The surface this binder covers has two parts: a helical face rich in polar and charged side chains, and a neighbouring stretch of strand and loop that displays a tryptophan. It belongs to an OmpR/PhoB-type domain-containing protein from Eubacteriales.

Target sequence: MRVNLSNSSLQNRYFQEQEEVIQMSGMNEHLLNFKGLMIDEVQRVIIRENQEIELTYTEFEILKLFAKHPGIVFSKEQIYDIVWKESYSGDYNIVMSHIRNIREKIEDNPSKPSYIQTVWGVGYRFNKNLIA

The starting binder is an 80-residue helical miniprotein: MASSEEMRRLYDRLSPAQQRRMQRKFDRIEARLLVIYERASRELRARGDKEGEEELQILFNELENIMAELVAEYVRRESQ

Predicted structure:
């Protein structure tokens, strides 16, 4: 957005004040900030190192679940129940496939994931050490 | 196959040292699998081979299920 900035016109001043009000109204409360990764829950936008990342609806819901609960280990059954909004049916292959797809999109090195970690025997968790 | 709740109970019986040792063991295996997965996935995408990409996902789902069975057996033995 560009307006004549040299003299701080009345229109420009009003516009800047509206931007400040939006920021003060708690827009930051919808932002989940981590080292190298930012998630906007309202606009459903993910920024990785200044680049927007597109996730499918389900991929976003899974990432949001993890990012809102850093350090909490969720089983494949729990992830399925929460994200697909139905009782676990015994088919958790779709959860594993989604985790791999998310890692390919958000990890610096998907072969050594740092955001979404496997906890063998238990499930998956978001790395709490990456909270910004 | 044991339920997630049963597995959590057995896992929690392990000492912190046992838990760390197990996690390191399976993390090393996973690291190798992920390198292979990423390389294969990239090559299949570059060729536009959608069927191959789906088959790769199916293969790695089965491998992770087998890994989960091995982990469950490991936890049962260590928790006795």
């Amino acid at each position: 957005m560009r307006v004549n900035l040299s003299n701080s016109s009345l229109q420009n001043r009003y516009f800047q004040e509206q931007e400040e009000v939006i920021q003060m109204s708690g827009m930051n409360e919808h932002l989940l900030n981590f080292k190298g990764l930012m998630i906007d829950e309202v606009q459903r936008v993910i920024i990785r190192e200044n680049q927007e990342i597109e996730l499918t609806y389900t991929e976003f819901e899974i990432l949001k679940l993890f990012a809102k609960h850093p350090g909490i280990v969720f089983s494949k059954e729990q992830i399925y129940d929460i994200v697909w909004k139905e009782s676990y049916s015994g088919d958790y292959n779709i959860v594993m496939s989604h985790i791999r797809n998310i890692r390919e999109k958000i990890e610096d090195n998907p072969s050594k994931p740092s955001y979404i970690q496997t906890v063998w025997g238990v499930g998956y968790r978001f790395n709490k050490n990456l909270i910004a | 196959m044991a339920s997630s709740e049963e597995m959590r109970r057995l896992y929690d019986r392990l000492s912190p040292a046992q838990q760390r040792r197990m996690q390191r063991k399976f993390d090393r295996i996973e690291a190798r699998l992920l390198v292979i997965y990423e390389r294969a996935s990239r090559e299949l995408r570059a060729r536009g081979d959608k069927e191959g990409e789906e088959e790769l996902q199916i293969l790695f789902n089965e491998l992770e299920n087998i890994m989960a069975e091995l982990v469950a057996e490991y936890v049962r033995r260590e928790s006795q």

Every structure and binding change here is a computational prediction, not an observation. At the start, the binder's second and third helices surround the target's Trp120 and reach its Met96, Arg100 and Glu104, while the first helix touches its Val122. Each step edits the binder's current lead and is judged against it.

What happens if we change leucine 34 to methionine and glutamine 57 to aspartate? Predicted binding is stronger, and this becomes the current lead. Met34 keeps contact with the target's Ser111 and now lies against its Arg100. Asp57 gives up glutamine's hydrogen bond to target Asn101 but bonds to Ser97 and forms a salt bridge with Arg100. That charge pairing plausibly helps, though either edit could be responsible.

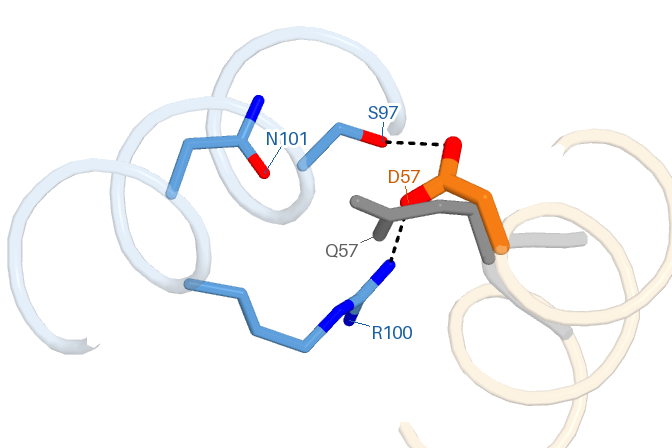
Glutamine 57 to aspartate near Ser97, Arg100 and Asn101, with the old side chain gray, the new one orange and target residues blue. Dashes in these pictures mark polar contacts in a single prediction; the text counts only contacts that most of the models share.

What about methionine 67 to isoleucine, alanine 68 to asparagine and valine 75 to methionine? Computed binding goes up, and all three join the lead. Ile67 rests on the target's Trp120 as methionine did, while Asn68 and Met75 merely brush the target. Elsewhere, binder Met7 reaches target Gly121 and binder Gln23 bonds to the Thr118 backbone, so the gain may come from better overall seating.

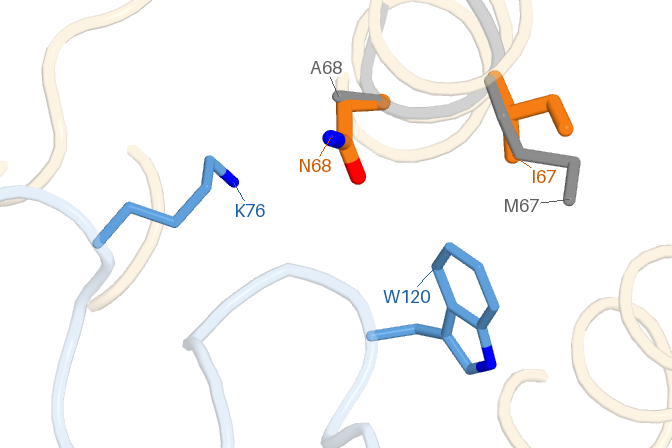
Methionine 67 to isoleucine and alanine 68 to asparagine, with target Lys76 and Trp120.

How do glutamine 23 to serine and methionine 34 to serine fare? The modelled interaction gets much weaker, with no reliable placement of the binder. Gln23 had hydrogen-bonded to the target backbone at Thr118 and Trp120, and Met34 had covered its Arg100 and Ser111. Serine is probably too short for either job.

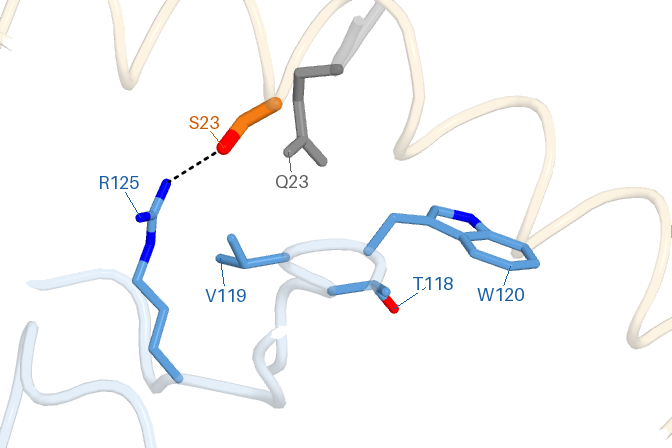
Glutamine 23 to serine, with target Thr118, Val119 and Trp120.

And glutamate 30 to proline with asparagine 61 to methionine? The pair is predicted to be very harmful, leaving the binding arrangement uncertain. Proline could distort the helix that faces the target's Trp120, and methionine cannot reproduce Asn61's hydrogen bonds to target Ser97 and Arg100.

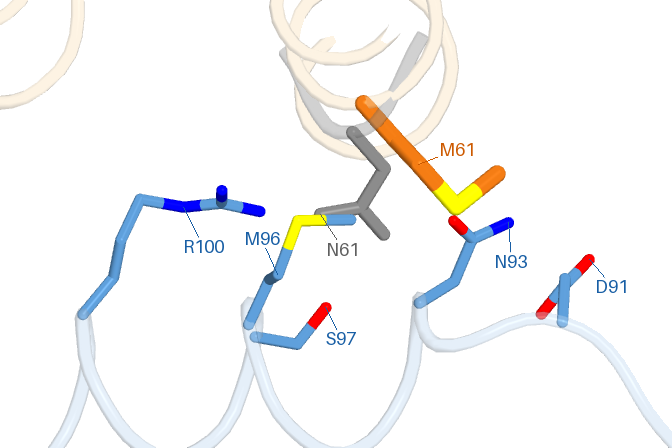
Asparagine 61 to methionine, overlaid on the lead's pose near target Asn93, Ser97 and Arg100.

What follows from glutamine 23 to leucine and glutamate 30 to valine? Computed binding drops sharply, and no dependable complex emerges. Leucine lacks the amide that Gln23 offered the target's backbone. Valine favours helices less than glutamate and may be too small to reach target Trp120.

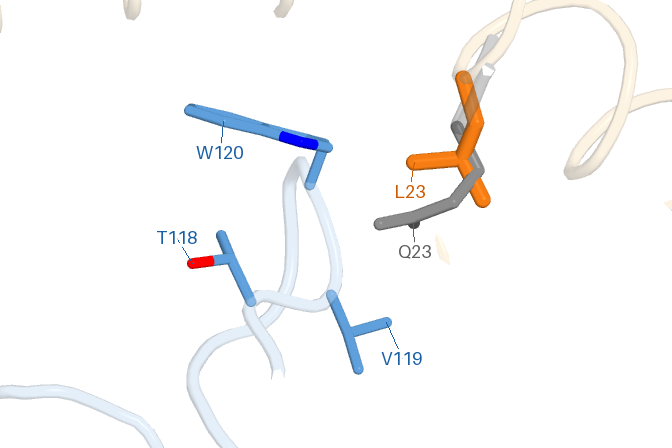
Glutamine 23 to leucine, overlaid on the lead's pose near target Thr118 and Trp120.

What if glutamine 23 to leucine comes with asparagine 68 to aspartate? Predicted binding is far weaker, again without a trustworthy structure. Asn68 only grazed the target's Lys76 and Trp120, so suspicion falls on the lost Gln23 hydrogen bonds, although a new charge beside the tryptophan could also hurt.

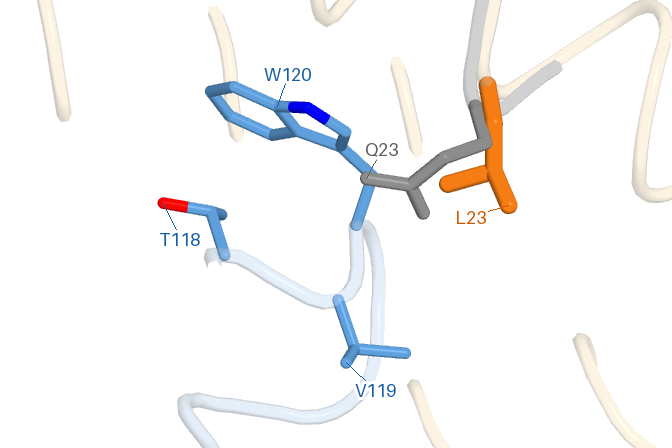
Glutamine 23 to leucine, set on the lead's pose beside target Thr118, Val119 and Trp120.

Where do tyrosine 11 to lysine and valine 71 to isoleucine take us? The modelled interaction weakens greatly. Tyr11 had lain on the target's Val119 and Val122, whereas lysine makes a hydrogen bond to its Trp120 backbone, probably a poor trade for nonpolar cover. Ile71 still touches Trp120, and binder Asn61 slips off target Met96.

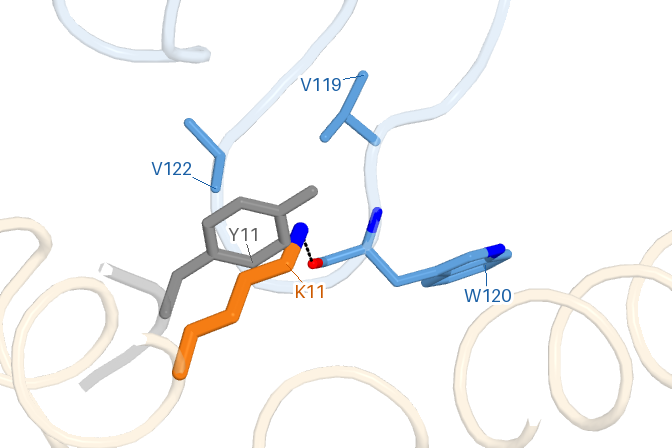
Tyrosine 11 to lysine, with target Val119, Trp120 and Val122.

What do glutamate 38 to serine, glutamate 64 to tyrosine and asparagine 65 to methionine do? Together they are predicted to be harmless but no real gain, so the lead stays. Ser38 hydrogen-bonds to the target's Glu104, and Tyr64 exchanges a salt bridge with its Arg100 for contact with Trp120. Met65 loses the bond to target Asn93, and binder Arg45 loses its bridge to Glu104. Gains and losses may cancel.

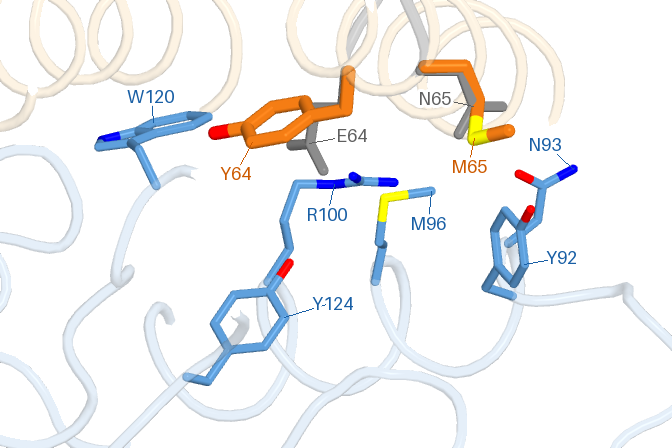
Glutamate 64 to tyrosine and asparagine 65 to methionine, with target Asn93, Met96, Arg100 and Trp120.

How about phenylalanine 60 to isoleucine and glutamate 64 to aspartate? Computed binding goes down a long way. Ile60 leans more closely on the target's Arg100, and Asp64 keeps glutamate's contacts, but binder Asp57 loses its bonds to target Ser97 and Arg100. Reshaping the arginine's surroundings seems to pull that network apart.

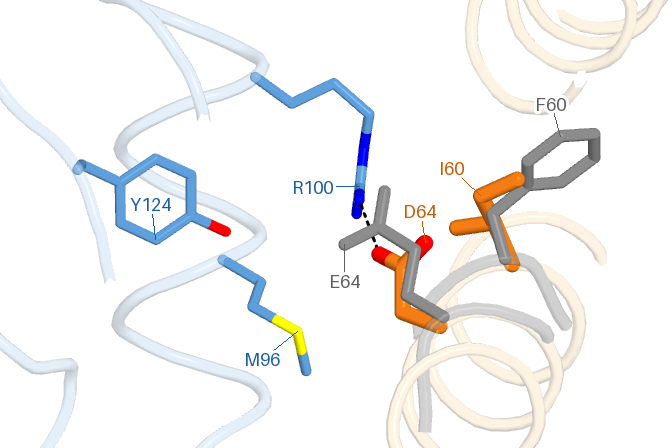
Phenylalanine 60 to isoleucine and glutamate 64 to aspartate, with target Met96 and Arg100.

What comes of methionine 34 to lysine with valine 71 to isoleucine? Predicted binding is much weaker, and the binder's position is unresolved. Lysine would put a positive charge where Met34 met the target's Arg100. The bulkier Ile71 might also crowd target Trp120.

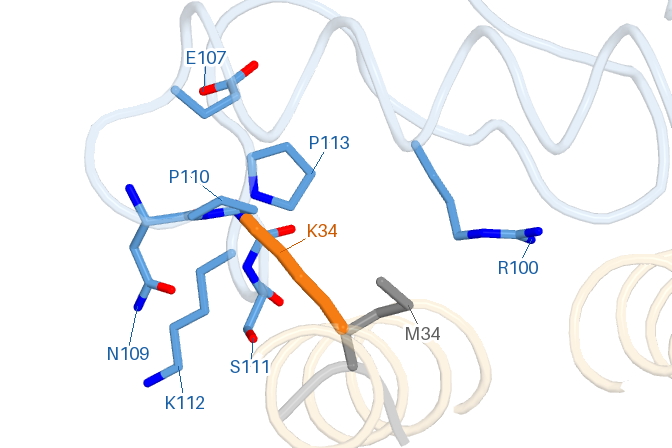
Methionine 34 to lysine, overlaid on the lead's pose near target Arg100, Ser111 and Lys112.

And methionine 34 to glutamate with tyrosine 37 to phenylalanine? This is predicted to be very harmful, with no credible docking. Both original residues rested against the target's Arg100. An acid might seem to suit an arginine, but the results so far suggest that position 34 prefers nonpolar bulk. The missing tyrosine hydroxyl may matter too.

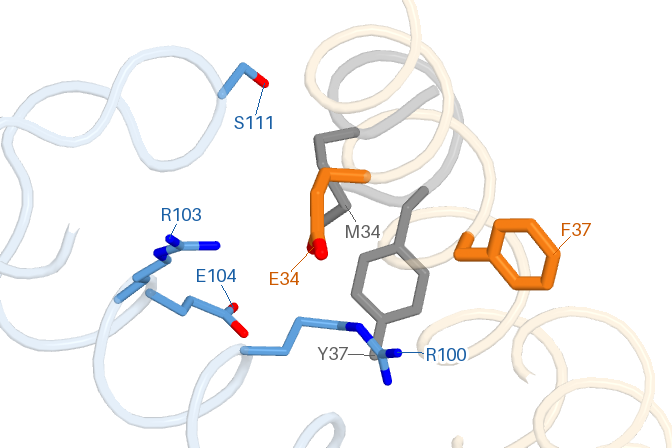
Methionine 34 to glutamate and tyrosine 37 to phenylalanine, with target Arg100, Glu104 and Ser111.

What is the effect of methionine 7 to isoleucine and asparagine 68 to glycine? The modelled interaction gets far weaker. The binder shifts, with Ile7 meeting the target's Val122 instead of Gly121. Its first helix gains contacts, but its Met22 leaves target Trp120 and its Gln23 loses its hold on the target backbone. Glycine may also loosen the third helix.

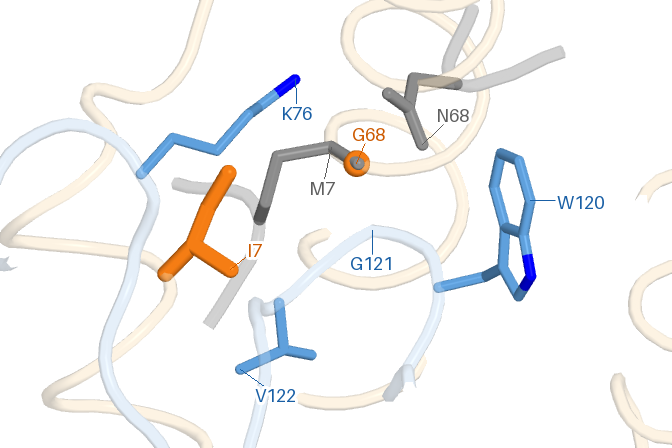
Methionine 7 to isoleucine and asparagine 68 to glycine, with target Trp120, Gly121 and Val122.

What about methionine 7 to leucine and arginine 8 to glutamate? Computed binding falls steeply, and no firm arrangement is found. Arg8 had donated a hydrogen bond to the target's Val73 backbone, which glutamate's side chain cannot do. Branched leucine may also fit less well against target Gly121.

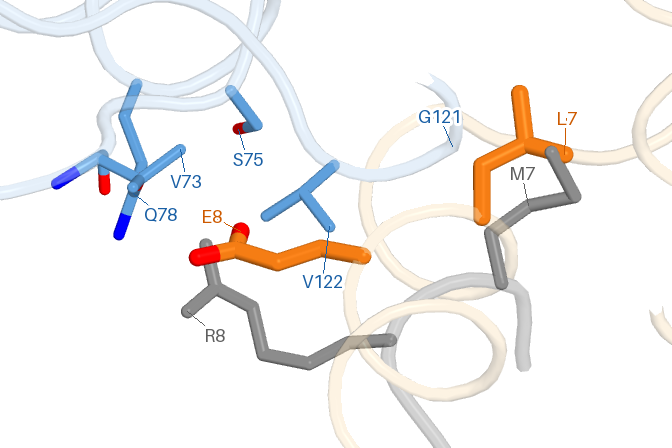
Methionine 7 to leucine and arginine 8 to glutamate, overlaid on the lead's pose near target Val73 and Gly121.

How do glutamine 23 to isoleucine and methionine 75 to leucine turn out? Predicted binding is far weaker, with no convincing pose. Met75 scarcely reached the target's Gly121, so the likelier cause is again the loss of Gln23's amide.

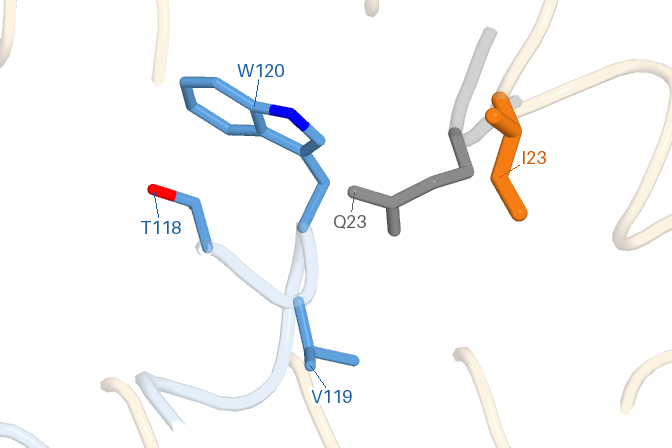
Glutamine 23 to isoleucine, overlaid on the lead's pose near target Thr118 and Trp120.

What happens with glutamate 38 to aspartate and aspartate 57 to arginine? The modelled interaction becomes much weaker. Arg57 abandons the target's Ser97 and Arg100 for its Asp91, plausibly repelled by the like charge. Asp38 pairs with Arg100 instead, but the binder has moved, and its Gln23 no longer bonds to the target backbone.

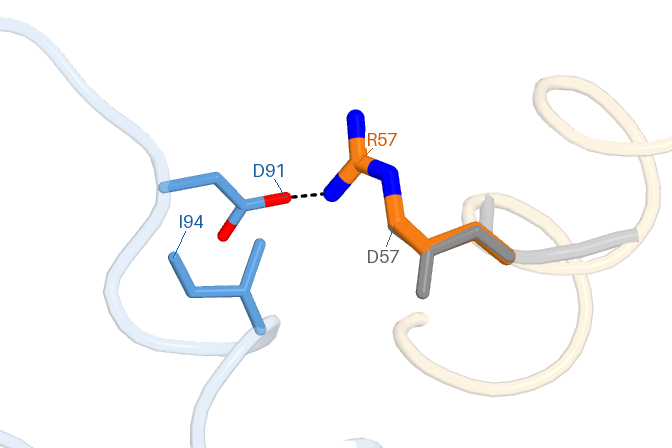
Aspartate 57 to arginine near target Asp91 and Ile94, with the old binder laid onto the new pose.

And tyrosine 37 to phenylalanine with phenylalanine 60 to tyrosine? Computed binding goes down markedly. Both rings lie against the target's Arg100, yet the binder loses Val35's bond to target Ser111, Arg45's bridge to Glu104 and Asp57's backbone bond with Arg100. Moving a hydroxyl may disturb the fit, though the rings' own contacts do not show how.

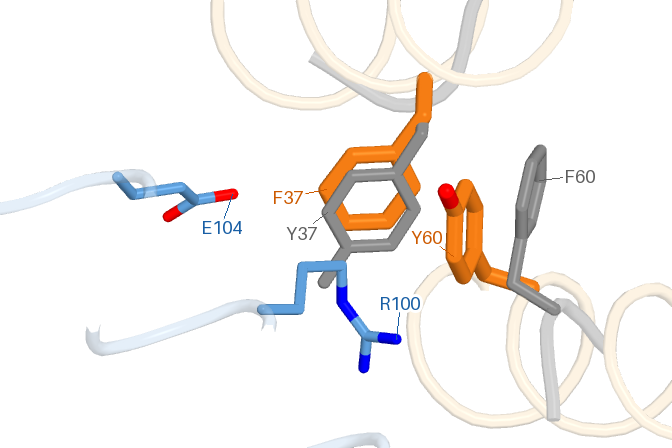
Tyrosine 37 to phenylalanine and phenylalanine 60 to tyrosine, with target Arg100 and Glu104.

What do we get from glutamate 30 to tyrosine and glutamate 62 to arginine? The pair is predicted to be helpful and becomes the lead. Tyr30 keeps contact with the target's Trp120 while giving up glutamate's bonds to Arg103 and Thr118, and Arg62 makes no lasting contact. Binder Gln23 also lets go of Thr118 but still bonds to Trp120. An aromatic ring may suit the tryptophan better, though the contacts, mostly losses, do not explain the gain.

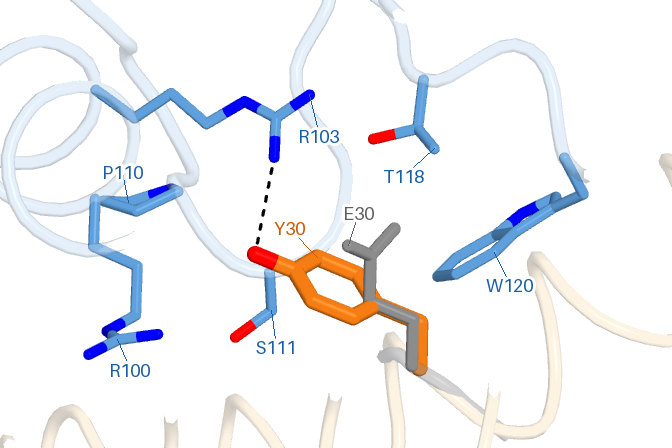
Glutamate 30 to tyrosine, with target Arg103, Thr118 and Trp120.

This is the best design overall, with a confidently modelled interface and predicted binding far stronger than at the start. It carries Tyr30, Met34, Asp57, Arg62, Ile67, Asn68 and Met75.

Final sequence: MASSEEMRRLYDRLSPAQQRRMQRKFDRIYARLMVIYERASRELRARGDKEGEEELDILFNRLENIINELVAEYMRRESQ

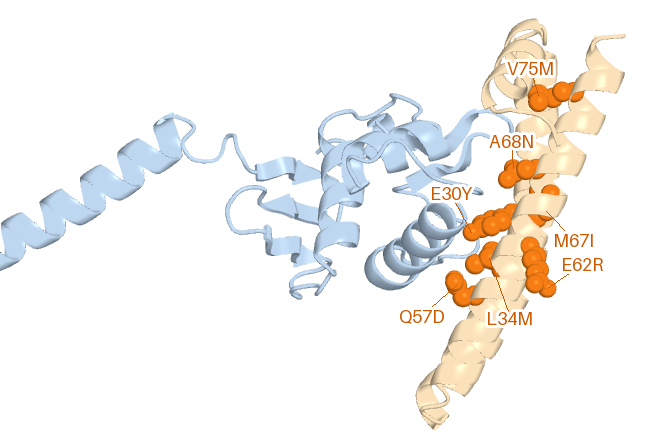
The final complex, with the target pale blue, the binder pale orange and side chains that differ from the start as orange spheres.

So what does this target want? Since edits always came in groups, each preference is an inference. The predictions favor enclosing its Trp120 with aromatic and aliphatic side chains, here the binder's Phe26, Tyr30, Ile67 and Val71, with Asp27 adding a hydrogen bond and Gln23 anchoring the target's backbone. Around the target's Arg100, they favor nonpolar bulk at binder position 34, tyrosine at 37, phenylalanine at 60, an acid at 57 and a hydrogen-bonding amide at 61. Binder Arg8 and Tyr11 cover the target's Val122, while positions 38, 64 and 65 appear more flexible.

The predictions disfavor replacing the binder's Gln23 with short or nonpolar residues, putting charge or serine at 34, placing a positive charge at 57, and introducing proline or glycine into its helices.